# A nanobody against the ribosomal silencing factor RsfS, mutation by mutation

The target is the ribosomal silencing factor RsfS from the Terrabacteria group.

Target sequence: MFTRNVYNLNMSKSTILENYARMVTDIASENLGEEIVLLDTGEISLFSEFSILITGQTDRHLESLSQKIMREMKKSGNKIHHKEGSGKTGWILLDYFGLSVHILLDEKRNNYDLESLWSSAKEIVRIH

Starting nanobody: QVQLVESGGGLVQAGDSLRLSCAASGRTSGLNGMGWFRQAPGKERERVASIRLDTGSTDYADSVKGRFTISRDNAKRTLYLQMNTLKPEDTAVYYCAASIAGFISYWGQGTQVTVSS

Folding the sequences together gives this model.
């Protein structure tokens, strides 16, 4: 047992995952994503301890955001678990084990009852 | 439109096994995932296990890996949680949940599991 190592290894799986989630919010912000929100969704999501909402401007912008995020996550050693949707559908879901990234057109974000689901989650980050 | 009914909870001793069931009824065709949460008194609800309905891919909380197994039967309308080597810290109300688009849209009523030392 390495007592010094145990003390220095205080990062939990949740803390590591939150760091990746924050990296995704930064990537989205740097690539003109809007209304970027990081949520603690562990009480409301079967698959994700953290969820990120990103508004994109156009079908093409949704695709560009998704590709940039996937590239940077892959560089960090995070292989995507599941991808659903497209720019054409107006809603892209990137599912990383423990972290869900939702990239949506404004109309999709407003037209679903997602605000009631998100309103019960703890908001960690918001970027205009 | 989807109803989830849990069963199989009870009082057991540490080291025992228990199998929970969740019967799903109604319009289940839109669901993309199912799973189990638990909530002990005074604690926040936590995810225990989940399964993706399209792929069969499973995931578990670290505290239960190797001891608990989530599965579905051939009818695909009943979800199970096999809980082996139970510990007092597994004491909680266990909830079945089902999701659309990765969010929980339906909850069961919960079934109590109590593990005495």
């Amino acid at each position: 047992m390495f007592t010094r190592n145990v003390y220095n290894l205080n990062m939990s799986k949740s803390t590591i995952l939150e760091n990746y989630a924050r990296m995704v919010t930064d990537i989205a912000s740097e690539n003109l994503g809007e209304e970027i929100v990081l949520l603690d969704t562990g009480e409301i999501s079967l698959f994700s301890e953290f969820s990120i909402l990103i508004t994109g401007q156009t079908d093409r912008h949704l695709e560009s955001l998704s590709q940039k995020i996937m590239r940077e996550m892959k560089k960090s050693g995070n292989k995507i678990h599941h991808k659903e949707g497209s720019g054409k559908t107006g809603w892209i879901l990137l599912d990383y084990f423990g972290l869900s990234v939702h990239i949506l057109l404004d109309e999709k974000r407003n037209n679903y009852d997602l605000e009631s689901l998100w309103s019960s989650a703890k908001e960690i980050v918001r970027i205009h | 439109q989807v109803q989830l009914v849990e069963s199989g909870g009870g009082l057991v001793q540490a080291g025992d096994s228990l199998r929970l069931s969740c019967a799903a009824s109604g319009r289940t065709s839109g669901l993309n995932g199912m799973g189990w949460f638990r909530q002990a008194p005074g604690k926040e609800r936590e995810r225990v296990a989940s399964i993706r309905l399209d792929t069969g891919s499973t995931d578990y909380a670290d505290s239960v890996k190797g001891r608990f197994t989530i599965s579905r039967d051939n009818a695909k309308r009943t979800l199970y949680l096999q809980m082996n080597t139970l510990k007092p810290e597994d004491t909680a109300v266990y909830y079945c949940a089902a999701s659309i688009a990765g969010f929980i849209s339906y909850w069961g009523q919960g079934t109590q599991v109590t593990v005495s030392s």

Every structure below, and every gain, loss or tie, is a computational estimate, not a measurement.

## 1. I104->Y

So here's the deal with the I104->Y variant: it is predicted to bind the target worse than the starting design, which therefore stays the running best. Counting straight along the chain, binder position 104 sits in CDR3. Neither the isoleucine nor the tyrosine version settles into a pose the model trusts, so there are no contacts to compare and the loss goes unexplained.

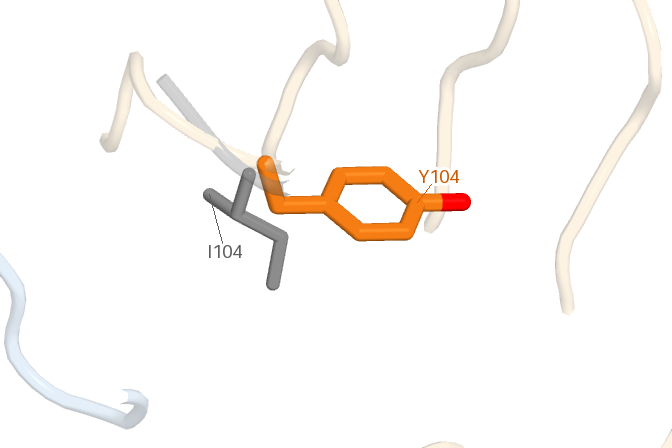
Close-up of I104->Y, with the old side chain in gray and the new one in orange; no target residue (these would be blue) lies close enough to be drawn. Dashes in these pictures mark polar contacts in a single prediction; the text counts only contacts that most of the models share.

## 2. A101->M

In silico, the affinity of the A101->M variant improves over the running best, so M101 is carried forward. This CDR3 position had no trustworthy placement as alanine. As methionine, it is modelled against the target's E84, W91, I92 and L93. A plausible reason is size: methionine's long, greasy side chain can cover a hydrophobic patch that alanine's single methyl group cannot.

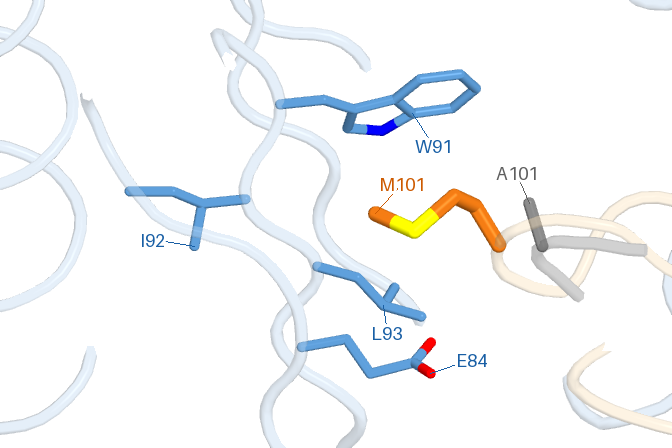
Close-up of A101->M beside target residues E84, W91, I92 and L93.

## 3. G35->R and S50->T

Due to G35->R and S50->T together, the interaction is predicted to be badly undermined, and the running best stays. In that design, G35 in CDR1 only grazes the target's L46. S50 in CDR2 uses its side chain to hydrogen-bond to the backbone of L46, and also rests against L46 and F47. The variant has no reliable pose, so the fate of these contacts is unknown. Arginine's bulk and charge may suit the greasy L46 poorly, but the pair was never separated, so neither mutation can be blamed alone.

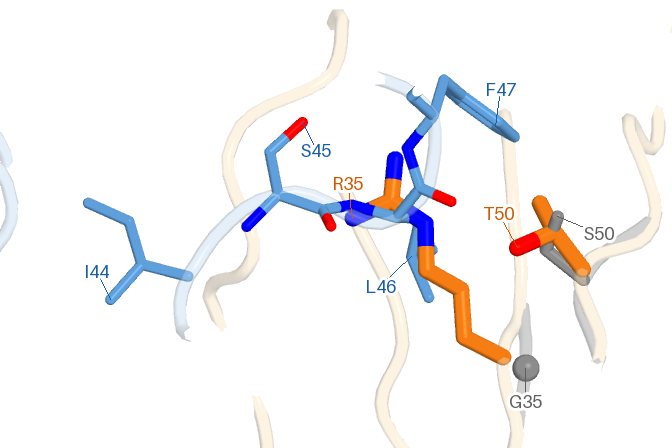
Close-up of G35->R and S50->T, laid onto the earlier design's pose, near target residues I44, S45, L46 and F47.

## 4. M34->K

The way I see it, M34->K is a predicted loss for binding, and the running best keeps its methionine. Position 34, in CDR1, makes only slight contact with the target's L46, and lysine does the same. The visible change is next door, where the binder's N32 no longer rests against the target's E84. That lost contact may contribute, but position 34's own contacts don't explain the drop.

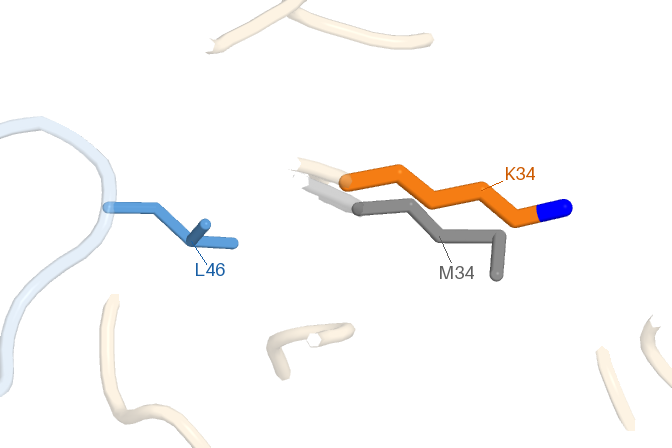
Close-up of M34->K beside target residue L46.

## 5. S57->F

So here's the deal with the S57->F variant: it is predicted to bind the target about the same, so the running best is unchanged. S57, in CDR2, has no lasting contact with the target. Phenylalanine finds some, lying against the target's H81 and F97, while the binder's N32 loses its packing against E84. The new aromatic contact and the lost one may roughly cancel.

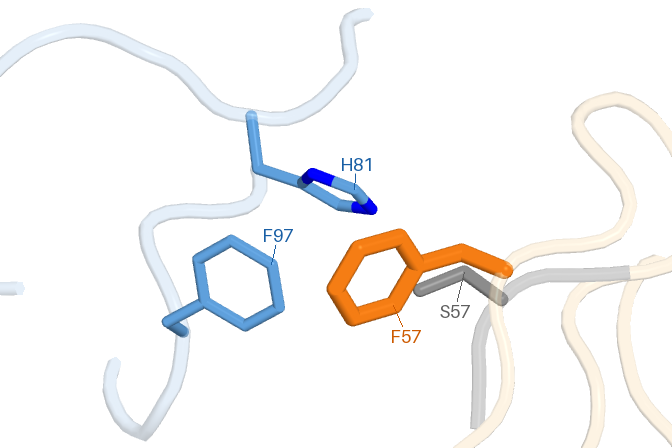
Close-up of S57->F beside target residues H81 and F97.

## 6. G33->E

In silico, the affinity of the G33->E variant declines sharply relative to the running best, which stays in place. G33, in CDR1, lightly touches the target's L46 and F47. With glutamate there, the model no longer offers a dependable pose. Putting a bulkier, negatively charged side chain beside two greasy residues is a likely cause.

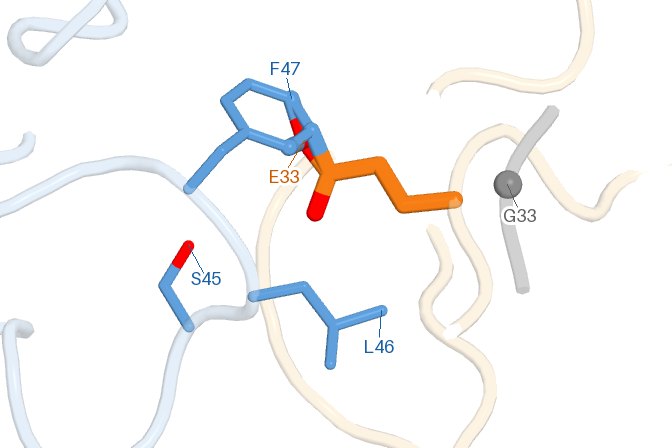
Close-up of G33->E near target residues S45, L46 and F47.

## 7. G35->V, M101->W and I104->Y

Due to G35->V, M101->W and I104->Y, the interaction is predicted to be severely undermined, and none of the three is kept. In the running best, G35 grazes the target's L46, while M101 covers E84, W91, I92 and L93. I104 shares a backbone-to-backbone hydrogen bond with the target's I44 and packs against I44, S45 and L46. The variant has no trusted pose. All three replacements are larger than what they replace, so crowding is a fair guess, but the bundle can't show which one matters.

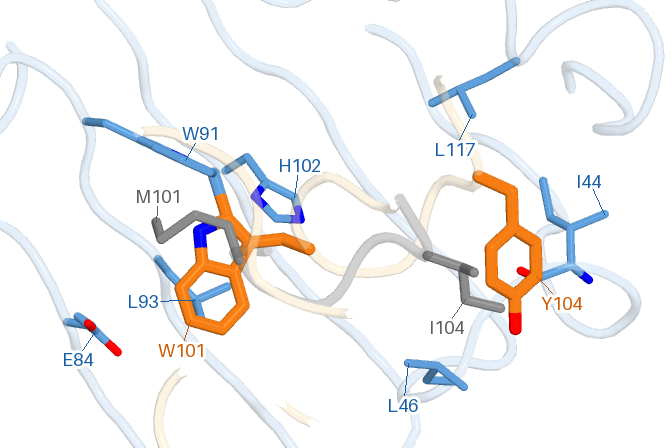
Close-up of M101->W and I104->Y near target residues I44, L46, E84, W91, L93, H102 and L117.

## 8. F103->Y

The way I see it, F103->Y is a large predicted loss for binding, and the running best keeps phenylalanine. F103, in CDR3, nestles among the target's I44, H102, L117 and W118. Tyrosine differs only by a hydroxyl group, yet the confident pose disappears. That extra polar group may be costly in such largely greasy surroundings.

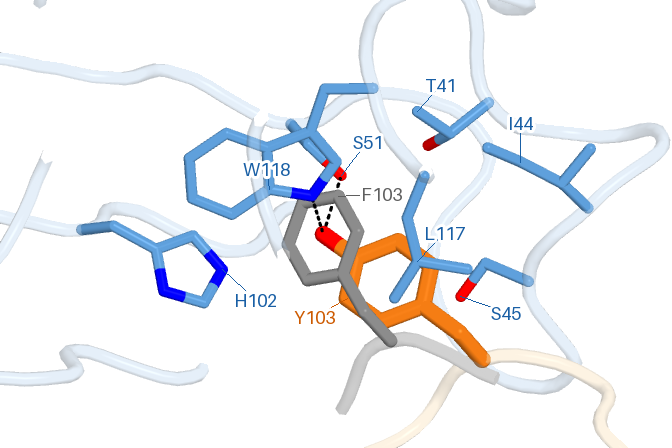
Close-up of F103->Y near target residues T41, I44, S45, S51, H102, L117 and W118.

## 9. G33->L, G102->Y and F103->Y

So here's the deal with the variant carrying G33->L, G102->Y and F103->Y: it is predicted to bind the target far worse, and the running best stands. G33 brushes the target's L46 and F47, and F103 fills the pocket just described. Between them in importance is hard to say, but G102 does a distinct job: its backbone hydrogen-bonds to the target's S45 and to the backbone of L46. No reliable pose remains. F103->Y alone already brought a large predicted loss, so this bundle says little about the other two.

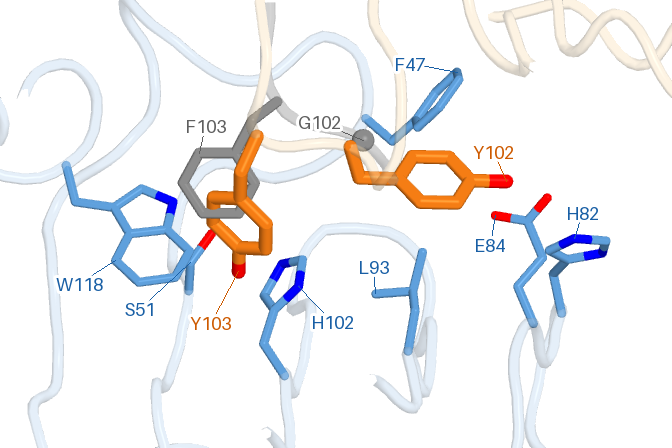
Close-up of G102->Y and F103->Y, laid onto the earlier design's pose, near target residues F47, S51, H82, E84, L93, H102 and W118.

## 10. N32->D, S57->F and I104->V

In silico, the affinity of the variant with N32->D, S57->F and I104->V improves greatly over the running best, and all three mutations are carried forward. F57 again lies against the target's H81 and F97. V104 keeps the backbone-to-backbone hydrogen bond with the target's I44, though it no longer touches S45. D32 looks like a step back: asparagine hydrogen-bonded to the target's E84, whereas aspartate places a second negative charge near it. The added aromatic contact may help, but S57->F alone was neutral, so the gain belongs to the set and its source is unclear.

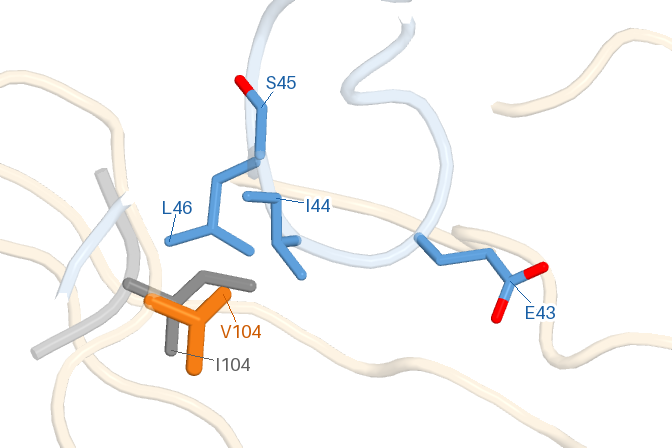
Close-up of I104->V beside target residues E43, I44, S45 and L46.

## 11. M34->K

Due to M34->K, now tried on the new running best, the interaction is predicted to be reinforced, and K34 is carried forward. Lysine still only skims the target's L46, just as methionine did. Elsewhere, the binder's S50 loses contact with F47 and V104 loses contact with L46, while D54 no longer sits close to the like-charged E84. Less repulsion there may help. Still, the contacts don't settle why the same mutation lost ground in the earlier design.

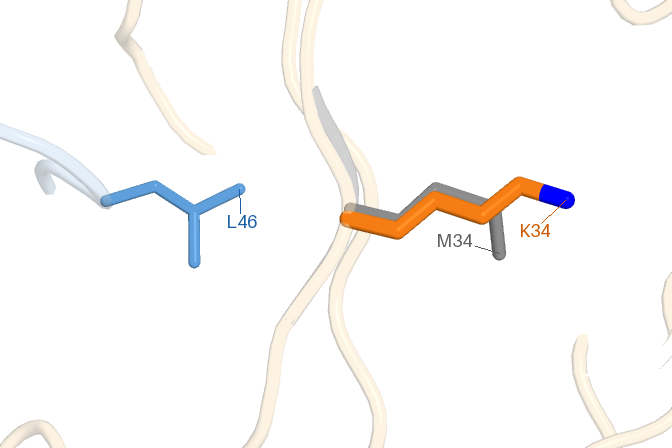
Close-up of M34->K, in the updated design, beside target residue L46.

## 12. F103->Y

The way I see it, F103->Y is again a predicted loss for binding, so the running best keeps F103. This time the pose holds, and the trade is visible. Tyrosine gains hydrogen bonds to the target's S51 and H102 and touches T41 and S45, but gives up its packing on I44 and L117. Farther off, the binder's R52 loses H82 and M101 loses E84. The new polar contacts apparently don't repay the lost greasy ones.

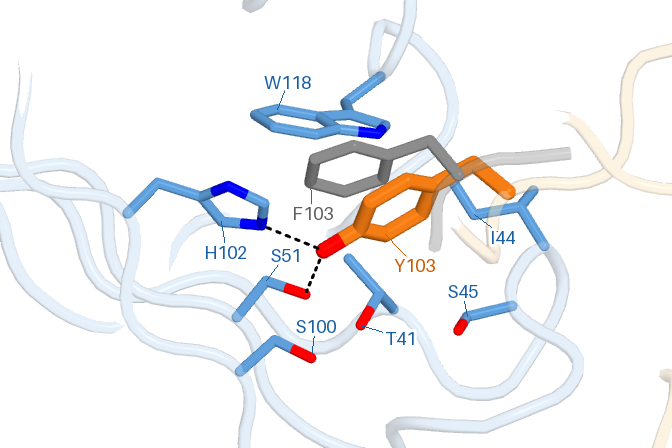
Close-up of F103->Y, in the updated design, near target residues T41, I44, S45, S51, S100, H102 and W118.

## 13. K34->M, M101->F and F103->Y

So here's the deal with the variant combining K34->M, M101->F and F103->Y: it is predicted to bind the target far worse, and nothing is carried forward. M34 skims the target's L46, as K34 did. F101 keeps W91 and reaches Y112, but loses E84 and L93. Y103 again hydrogen-bonds to S51 and H102 while losing L117. The binder's R52 and F57 also lose their packing on H82 and H81. Shrinking hydrophobic cover in CDR3 may explain part of the drop, though the three effects can't be separated.

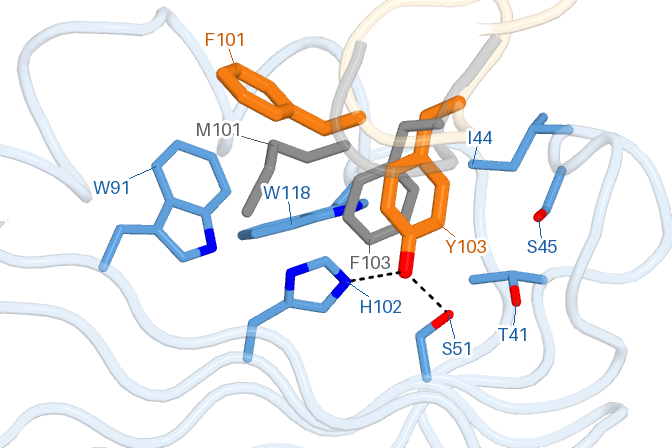
Close-up of M101->F and F103->Y near target residues T41, I44, S45, S51, W91, H102 and W118.

## 14. R52->N, I100->M and G102->N

In silico, the affinity of the variant with R52->N, I100->M and G102->N declines sharply relative to the running best, which remains. R52, in CDR2, forms a salt bridge with the target's D95 and packs on F47 and H82; N52 keeps only F47. M100 loses the contact I100 had with L117. N102 gains hydrogen bonds to the target's D95 and S100, but its backbone keeps only the bond to S45, not the one to L46. Uncharged asparagine cannot replace arginine's salt bridge, a likely part of the loss, though not provably the main one.

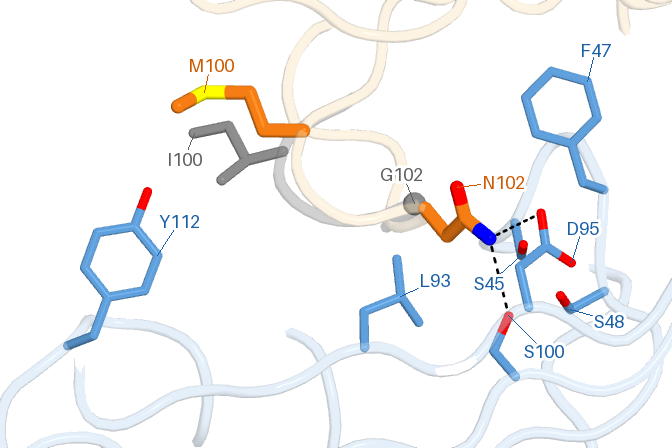
Close-up of I100->M and G102->N near target residues S45, F47, S48, L93, D95, S100 and Y112.

## 15. D32->G, G102->S and F103->W

Due to D32->G, G102->S and F103->W, the interaction is predicted to be heavily undermined, and the running best stays. G32 removes the negative charge near the target's E84, but that relief does not rescue the design. S102 keeps its backbone hydrogen bond to S45 and loses the one to L46. W103 hydrogen-bonds to H102 and reaches L53 and L114, yet gives up I44, S51 and L117. Tryptophan may simply be too large to sit as phenylalanine does, but the other two changes cloud the verdict.

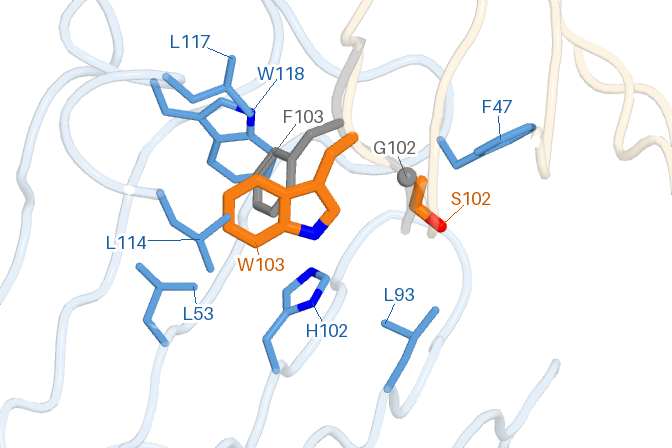
Close-up of G102->S and F103->W near target residues F47, L53, L93, H102, L114, L117 and W118.

## 16. F103->L

The way I see it, F103->L is a large predicted loss for binding, and F103 stays in the running best. Leucine is greasy too, but it holds on only to the target's L117 and W118, dropping I44, S51 and H102. The neighboring G102 also loses its backbone bond to L46. Leucine's smaller side chain, with no aromatic ring, probably fills the pocket less well.

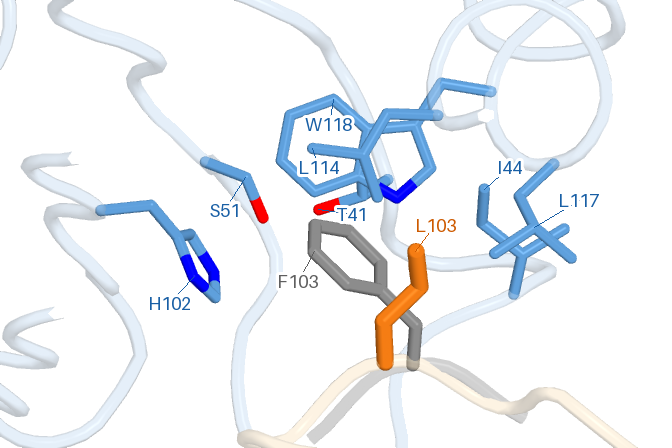
Close-up of F103->L near target residues T41, I44, S51, H102, L114, L117 and W118.

## 17. S50->M and S105->I

So here's the deal with the variant carrying S50->M and S105->I: it is predicted to bind the target better, and both mutations are carried forward. M50 gives up the side-chain hydrogen bond to the backbone of L46 but packs against both L46 and F47. I105, in CDR3, grazes L114 as well as L117. Elsewhere, the binder's R52 gains a hydrogen bond to H82, and F103 reaches L53. Methionine's greasier reach may outweigh the lost hydrogen bond, though the two mutations were not tested apart.

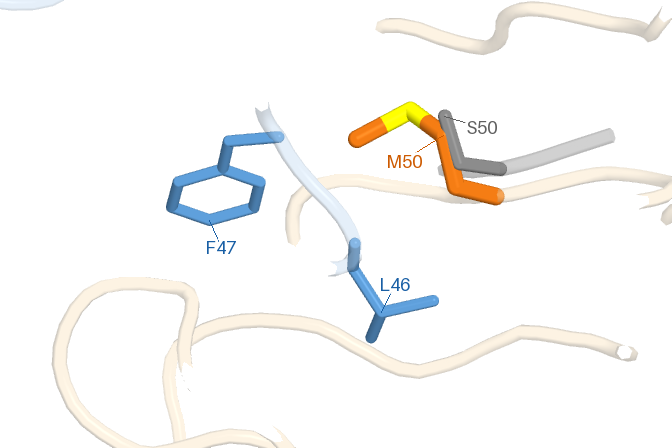
Close-up of S50->M beside target residues L46 and F47.

## The final design

This last variant is the overall best. It differs from the start by N32->D, M34->K, S50->M, S57->F, A101->M, I104->V and S105->I, and is predicted to bind far better, with a confident modelled pose.

Final design: QVQLVESGGGLVQAGDSLRLSCAASGRTSGLDGKGWFRQAPGKERERVAMIRLDTGFTDYADSVKGRFTISRDNAKRTLYLQMNTLKPEDTAVYYCAASIMGFVIYWGQGTQVTVSS

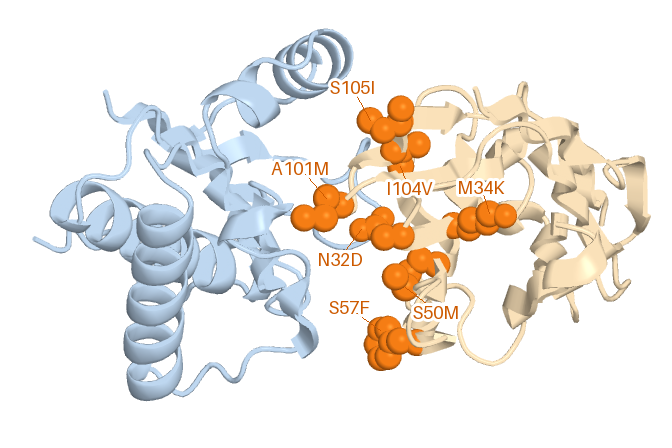
The whole final complex, with the target in pale blue, the binder in pale orange and the side chains that differ from the start shown as orange spheres.

## What this target wants from a binder

The predictions favor a CDR3 that leads with phenylalanine at 103, set in a pocket that includes the target's L53, W91, H102, L117 and W118. Tyrosine and leucine each lost there on their own, and tryptophan lost in company. Beside it, M101 supplies a long, greasy side chain for W91, I92 and L93; phenylalanine and tryptophan appeared only in losing bundles.

Backbone pairing matters too. G102 bonds to S45 and L46, and V104 to I44. Every replacement of G102 lost, always alongside other changes, so keeping glycine is the cautious choice.

In CDR2, the predictions favor M50 against L46 and F47, F57 against H81 and F97, and a positive charge at R52, which faces the target's E84 and D95. Support for each comes partly from bundles, and F57 alone was neutral.

In CDR1, they favor keeping G33 and G35 small: glutamate at 33 lost alone, and the other swaps lost in bundles. K34 helps only in the later design, a reminder to retest mutations as the background changes. D32 remains a puzzle, since it sits near the like-charged E84 in the best design.

Above all, the predictions warn against trading greasy contact for polarity at 103, or losing the positive charge at 52.